# A nanobody meets the toxin RelE

The starting design is a 120-residue nanobody that rests all three of its binding loops on RelE, an addiction module toxin from the Microgenomates group. Every structure and binding effect here comes from computer prediction, not laboratory measurement.

RelE sequence: MRLTILGSARKQLKGLPKFKQIIVSQKIRALTTGKQISNVETLSGYRSVYRVRVGDYRIVYKRTIDEVCVVVIGHRKEAYKLLERLLG

Starting nanobody: QGQLVESGGGLVQPGGSLRLSCADAGSTLRKYNTGWYRQAPGKERELVARIKVFGRTNYADFVKGRFTISRDNAKSTLYLQMNSLKPEDTAMYYCAKIEVSPKGGDEIYWGQGTRVTVSA

Here is the predicted structure of the unmutated complex.
């Protein structure tokens, strides 16, 4: 399964403390396995867009048959603001 | 990065229709918020319509249902269907790719524009 990380999400990832970068990156790779992931919620108002929690952080992504596209990575409060600018 | 090339502009009578196209040579439109902007002589460039990364659309109030934005990600082409055109729609029309920044200060990549003239 192809993984795409949008520029906004890549910048967010690089801005995290190193230990959080590792944890979040491991979760992102798990999204590409095609298996169901616990703690996944659908995002209201969008088709095939999901949110998964990693501690206080959220990963927002779209999953299609052949791709996972990560659009937002951030603390709960900050992720909502960026999500609206991207998807809104 | 790639270049954005607009086409489909021209001269049309009031009430007429035009379809604008914007081809992205870099084939990356699906990764950006994209939109159409217009600039009339002596005026500032203003948003006409925008389509977000996952397809949600926004229209300027003056559009009032007359225009429809769409995007074909496979062809990396952005469209603007313009119906019920009025003389006040006369402007240069620009395609844009917008890279959203988490901290603000979005980057906008512009095409060269295509001219639309609406007159009797």
């Amino acid at each position: 399964m192809r993984l795409t990380i949008l520029g906004s999400a890549r910048k967010q990832l690089k801005g995290l403390p190193k230990f959080k970068q590792i944890i979040v990156s491991q979760k992102i790779r798990a999204l590409t396995t095609g298996k169901q992931i616990s703690n996944v919620e659908t995002l209201s108002g969008y088709r095939s867009v999901y949110r998964v929690r990693v501690g206080d952080y959220r990963i927002v992504y779209k999953r299609t048959i052949d791709e996972v596209c990560v659009v937002v990575i951030g603390h709960r409060k900050e992720a909502y603001k960026l999500l609206e600018r991207l998807l809104g | 990065q790639g270049q954005l090339v607009e086409s489909g502009g021209g001269l049309v009578q009031p009430g007429g229709s035009l379809r604008l196209s914007c081809a992205d040579a870099g084939s990356t439109l699906r990764k950006y918020n994209t939109g159409w902007y217009r600039q009339a002589p002596g005026k500032e460039r203003e948003l006409v319509a925008r389509i977000k990364v996952f397809g949600r659309t926004n229209y300027a109030d003056f559009v009032k249902g007359r225009f429809t934005i769409s995007r074909d990600n496979a062809k990396s082409t952005l469209y603007l269907q313009m119906n019920s055109l009025k003389p006040e729609d006369t402007a240069m029309y620009y395609c844009a790719k917008i890279e959203v920044s988490p901290k603000g200060g979005d980057e906008i990549y512009w095409g060269q524009g295509t001219r639309v003239t609406v007159s009797a």

CDR1 lies against RelE's L6 and E67, CDR2 spans its strands and C-terminal tail, and CDR3 meets the helices bearing its K11 and R85. Each candidate makes substitutions in the working design, the best nanobody so far, and is compared with it.

## CDR2 and RelE's tail

Do V53->W and R56->S strengthen or weaken the complex? V53 touches RelE's L6, while R56 hydrogen-bonds to RelE's G45 backbone and leans on its Y46 and G88. The pair is predicted to weaken it greatly, leaving no reliable pose. Crowding by tryptophan or the loss of arginine's reach could be responsible.

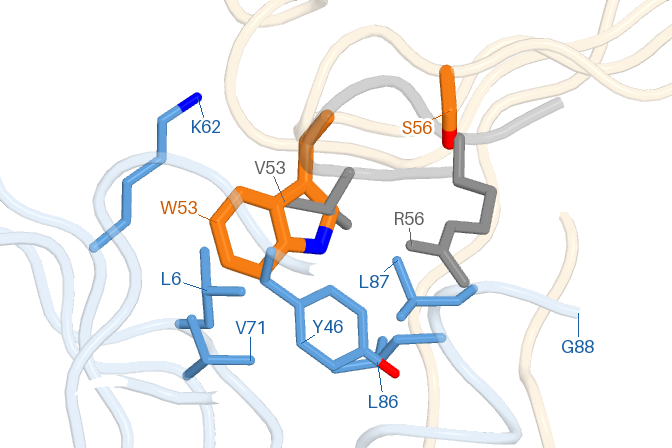
V53->W and R56->S near RelE's L6, Y46 and G88, with old side chains gray, new ones orange and target residues blue. In every panel, a dashed line is a polar contact in that particular model; only those that persist from model to model count as bonds in the text.

What happens to binding when R56->K alone alters that contact with RelE's G45, Y46 and G88? It likely stays put, so R56 remains. Lysine hydrogen-bonds to RelE's G88 backbone instead, suggesting that another long, positive side chain can serve.

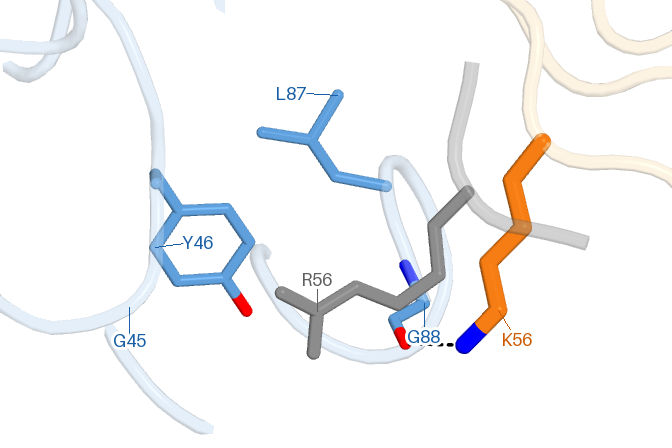
R56->K beside RelE's G45, Y46 and G88.

Does binding rise after R56->F and D106->S, which replace the same arginine and an aspartate salt-bridged to RelE's R85? No, predicted binding falls steeply, with no settled placement. Both charges vanish together, so neither can be singled out.

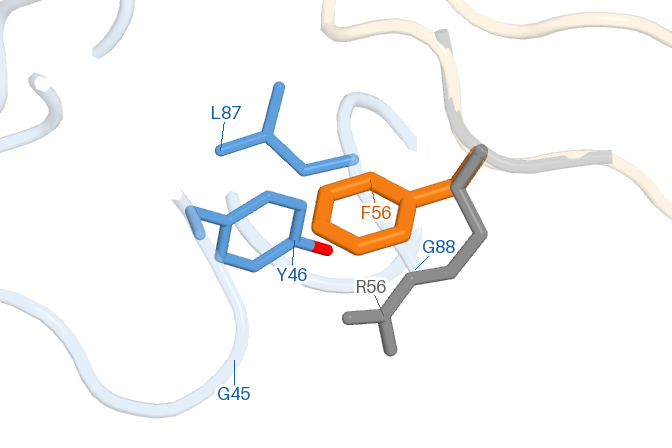
R56->F, laid onto the earlier pose, near RelE's Y46 and G88.

## Around CDR3 and CDR1

Does V100->G, which removes a side chain nestled against RelE's L82, R85 and L86, strengthen or weaken the complex? The modelled complex is much weaker and its geometry uncertain. Glycine probably leaves this largely greasy patch uncovered.

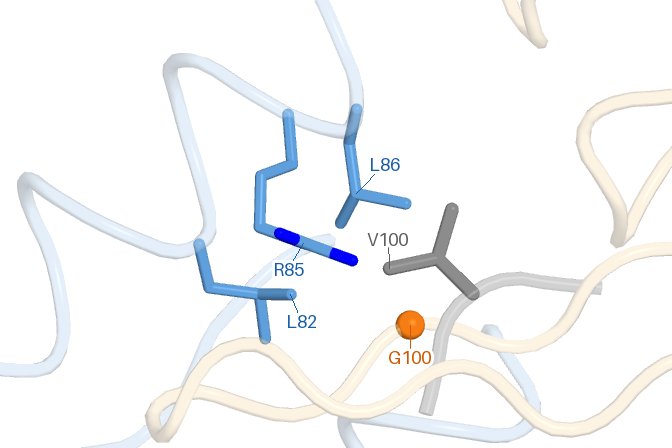
V100->G against RelE's L82, R85 and L86.

What happens with R30->Y and G104->I? R30 forms a salt bridge with RelE's E67, close to its positive R2, while G104 only grazes its R85. Binding likely goes down, and no clear pose emerges. The lost charge pair or the added bulk may be the cause.

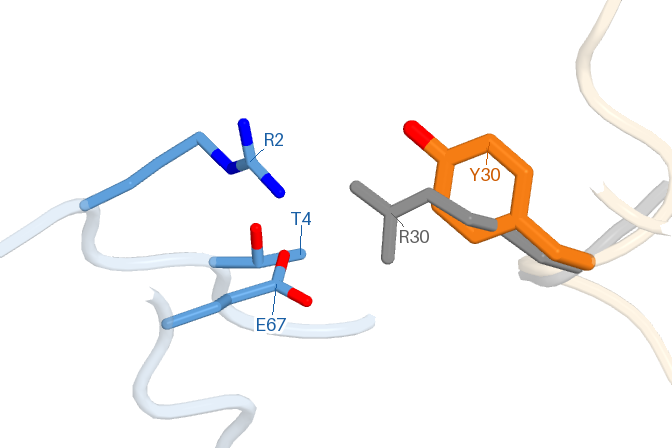
R30->Y, laid onto the earlier pose, near RelE's R2, T4 and E67.

Does binding rise when N33->S shortens a side chain that hydrogen-bonds to RelE's R85 backbone? No, it is expected to fall. The placement is unreliable, but serine may simply not reach far enough.

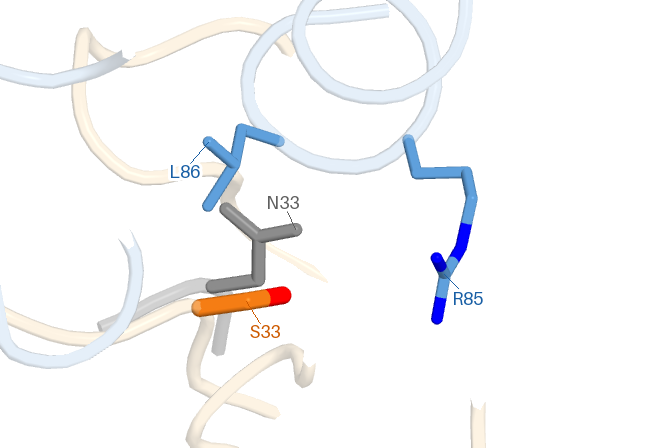
N33->S beside RelE's R85 and L86.

Does S101->W tighten or loosen the complex, given that S101 bonds to RelE's R85 through its own backbone? The prediction is a looser complex with no definite pose. Tryptophan has the same backbone atoms, so its bulk is the likelier problem.

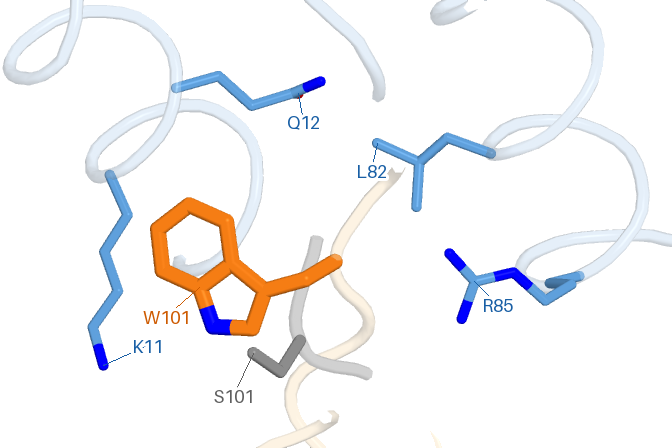
S101->W among RelE's K11, Q12, L82 and R85.

What becomes of binding with P102->G and G104->P? P102 sits against RelE's S8, K11, Q12 and L82, and G104 skims its R85. Binding likely holds level, and neither substitution is kept. Both positions now make little or no contact, while the nanobody's K31 and Y32 engage RelE's G7 and its N33 and R56 lose hydrogen bonds. Gains and losses may cancel.

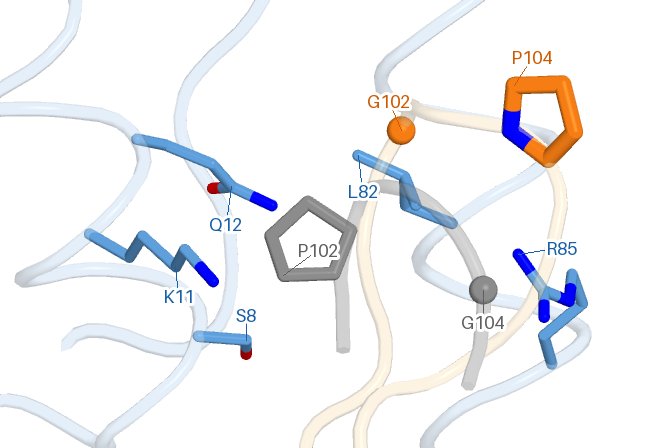
P102->G and G104->P near RelE's K11, Q12, L82 and R85.

## RelE's strands and last helix

Does binding improve after K52->T? K52 hydrogen-bonds to the backbone of RelE's E84 and R85 and lies along its L86 and L87. No, computed binding drops sharply, without a trustworthy pose. Lysine suits the exposed carbonyls at a helix end, which threonine probably cannot reach.

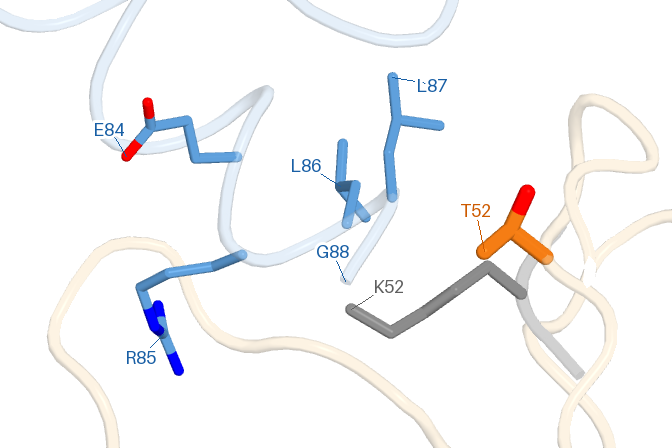
K52->T beside RelE's E84 through G88.

Does F54->I strengthen or weaken the hold on RelE's V49, K62, C69, V71 and L87, which surround the ring? It weakens it severely in the prediction, and the pose becomes doubtful. Isoleucine is also hydrophobic, so the ring's size and flatness seem to matter.

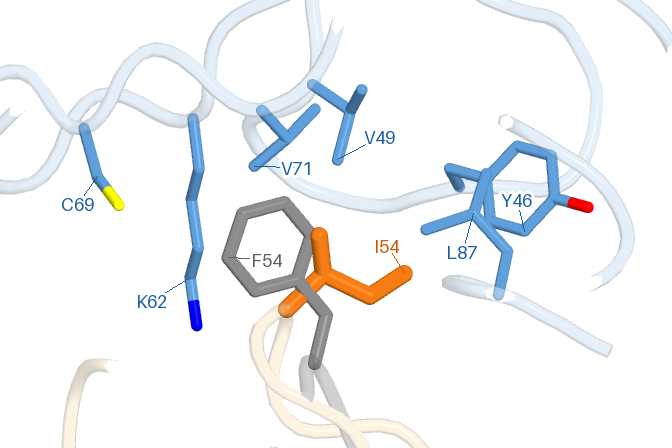
F54->I among RelE's V49, K62, C69, V71 and L87.

What happens when F54->R replaces that ring and S101->Y replaces the serine bonded to RelE's R85? Binding likely plunges, with no dependable arrangement. A charge in a greasy patch and extra bulk in CDR3 are both plausible causes.

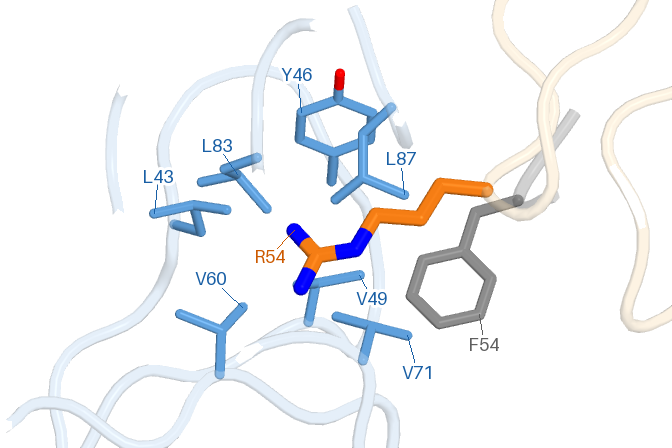
F54->R, laid onto the earlier pose, near RelE's V49, V71 and L87.

Does binding rise after R30->H, at the salt bridge to RelE's E67? No, it is predicted to fall, and the pose is unresolved. Histidine, like tyrosine earlier, is mostly uncharged, suggesting that attraction to RelE's E67 outweighs repulsion from its R2.

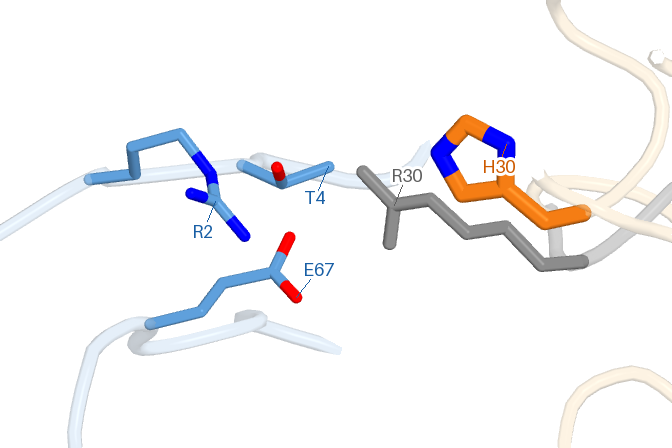
R30->H near RelE's R2, T4 and E67.

Do K52->N and P102->F strengthen or weaken the complex? The lysine holds the end of RelE's last helix, and the proline touches its S8, K11, Q12 and L82. The modelled complex weakens and cannot be placed with confidence. Losing lysine's reach may contribute, though the contacts do not explain why this fares less badly than K52->T.

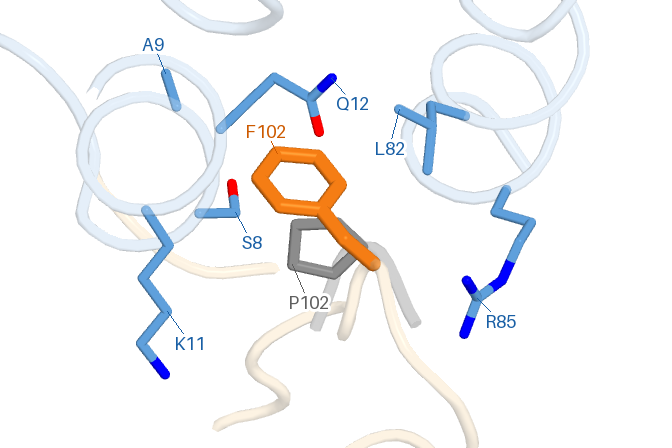
P102->F near RelE's S8, K11, Q12 and L82.

What does R56->Y do to binding, where arginine meets RelE's G45, Y46 and G88? Binding likely declines, with no convincing pose. Since lysine is tolerated, a flexible, positive side chain seems to suit RelE's C-terminus better than a ring.

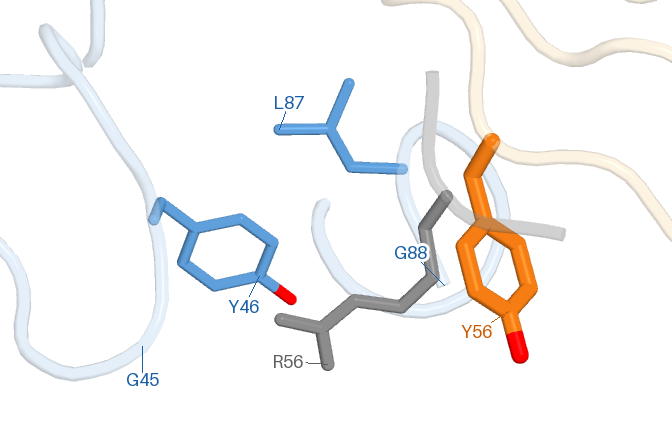
R56->Y beside RelE's G45, Y46 and G88.

## CDR3 between RelE's helices

Does binding rise when P102->N replaces the proline against RelE's S8, K11, Q12 and L82? Yes, predicted binding rises, and this becomes the working design. Asparagine keeps only the contact with RelE's L82. The nanobody's K31 gains a backbone hydrogen bond to RelE's G7 and Y32 settles against that glycine, while N33 and R56 lose hydrogen bonds. The new seating may help, but the neutral candidate with G102 and P104 shifts similarly, so contacts alone do not explain the gain.

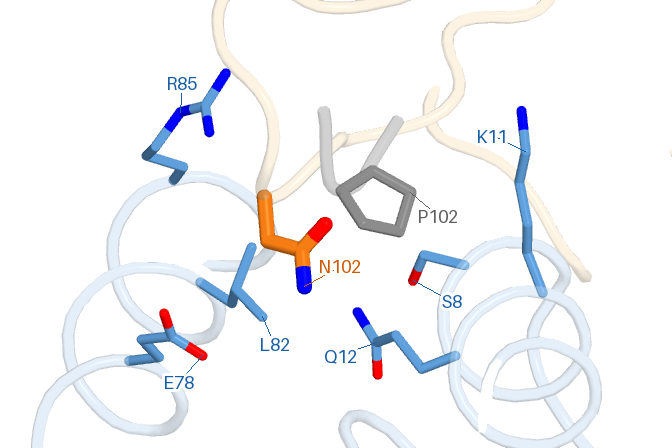
P102->N near RelE's S8, K11, Q12 and L82.

Do R56->K and S101->G strengthen or weaken this complex? R56 now only brushes RelE's L87 and G88, and S101 still bonds to its R85. They are predicted to do neither and are not carried forward. Lysine bonds to RelE's G88 backbone, glycine preserves the bond to its R85, and the nanobody's E99 meets its K11. The interface seems little disturbed.

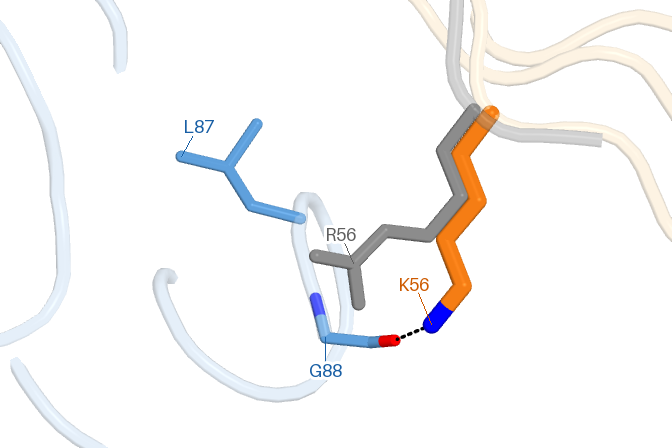
R56->K beside RelE's L87 and G88.

What happens with S101->G and N102->P, at residues that touch RelE's R85 and L82 respectively? Binding likely goes up substantially, giving a new working design. G101 gives up the bond to RelE's R85, P102 and E107 rest on its K11, and the V100 backbone bonds to its S8 and Q12. With proline restored, S101->G is the only difference from the start. A flexible glycine beside a rigid proline probably lets the loop adopt a better-fitting turn.

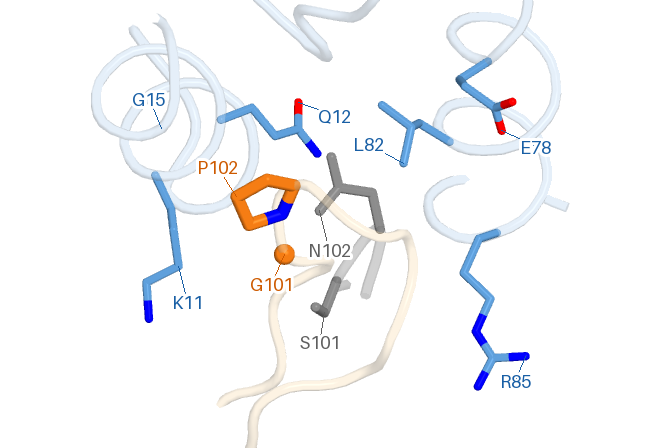
S101->G and N102->P near RelE's K11, Q12, L82 and R85.

Does binding rise after P102->G removes the ring now resting on RelE's K11? No, computed binding falls a long way, so proline stays. G102 hardly reaches RelE's L82. Although V53 gains contact with RelE's L86, E99 loses its salt bridge to RelE's K11, and V100 and K52 lose hydrogen bonds to RelE's S8 and G88 respectively. Glycine is tolerated here alongside S101 and P104, so consecutive glycines may leave the loop too floppy.

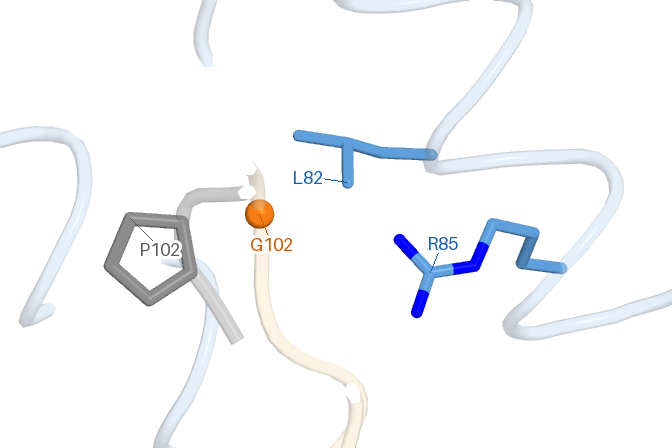
P102->G near RelE's L82 and R85, with the old nanobody laid onto the new pose.

## The whole interface

The best design is the starting nanobody with S101->G alone. Its predicted binding is far better than the start's, and the modelled interface is moderately confident.

Final nanobody: QGQLVESGGGLVQPGGSLRLSCADAGSTLRKYNTGWYRQAPGKERELVARIKVFGRTNYADFVKGRFTISRDNAKSTLYLQMNSLKPEDTAMYYCAKIEVGPKGGDEIYWGQGTRVTVSA

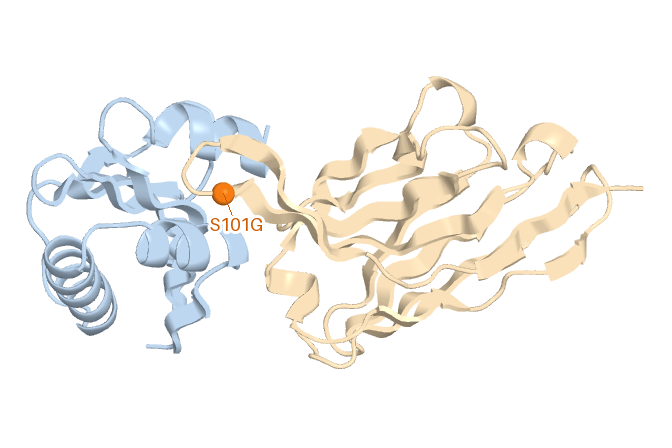
The final complex, with RelE pale blue, the nanobody pale orange and the S101->G site shown as orange spheres.

The predictions favor hydrophobic anchors on the nanobody: phenylalanine at 54 against RelE's strands, and valine at 100 against its last helix. Around them, they prefer lysine at 52 and asparagine at 33 to reach RelE's C-terminal backbone, arginine at 30 to pair with its E67, and arginine or lysine at 56. In CDR3 they favor glycine at 101 followed by proline at 102, with the acidic E99 and E107 meeting RelE's K11 and D106 meeting its R85, though these acids are never tested individually.

The same predictions argue against shrinking the anchors, shortening the side chains at 33 and 52, removing the positive charge at 30 or 56, placing a large ring at 101, or making both 101 and 102 glycine.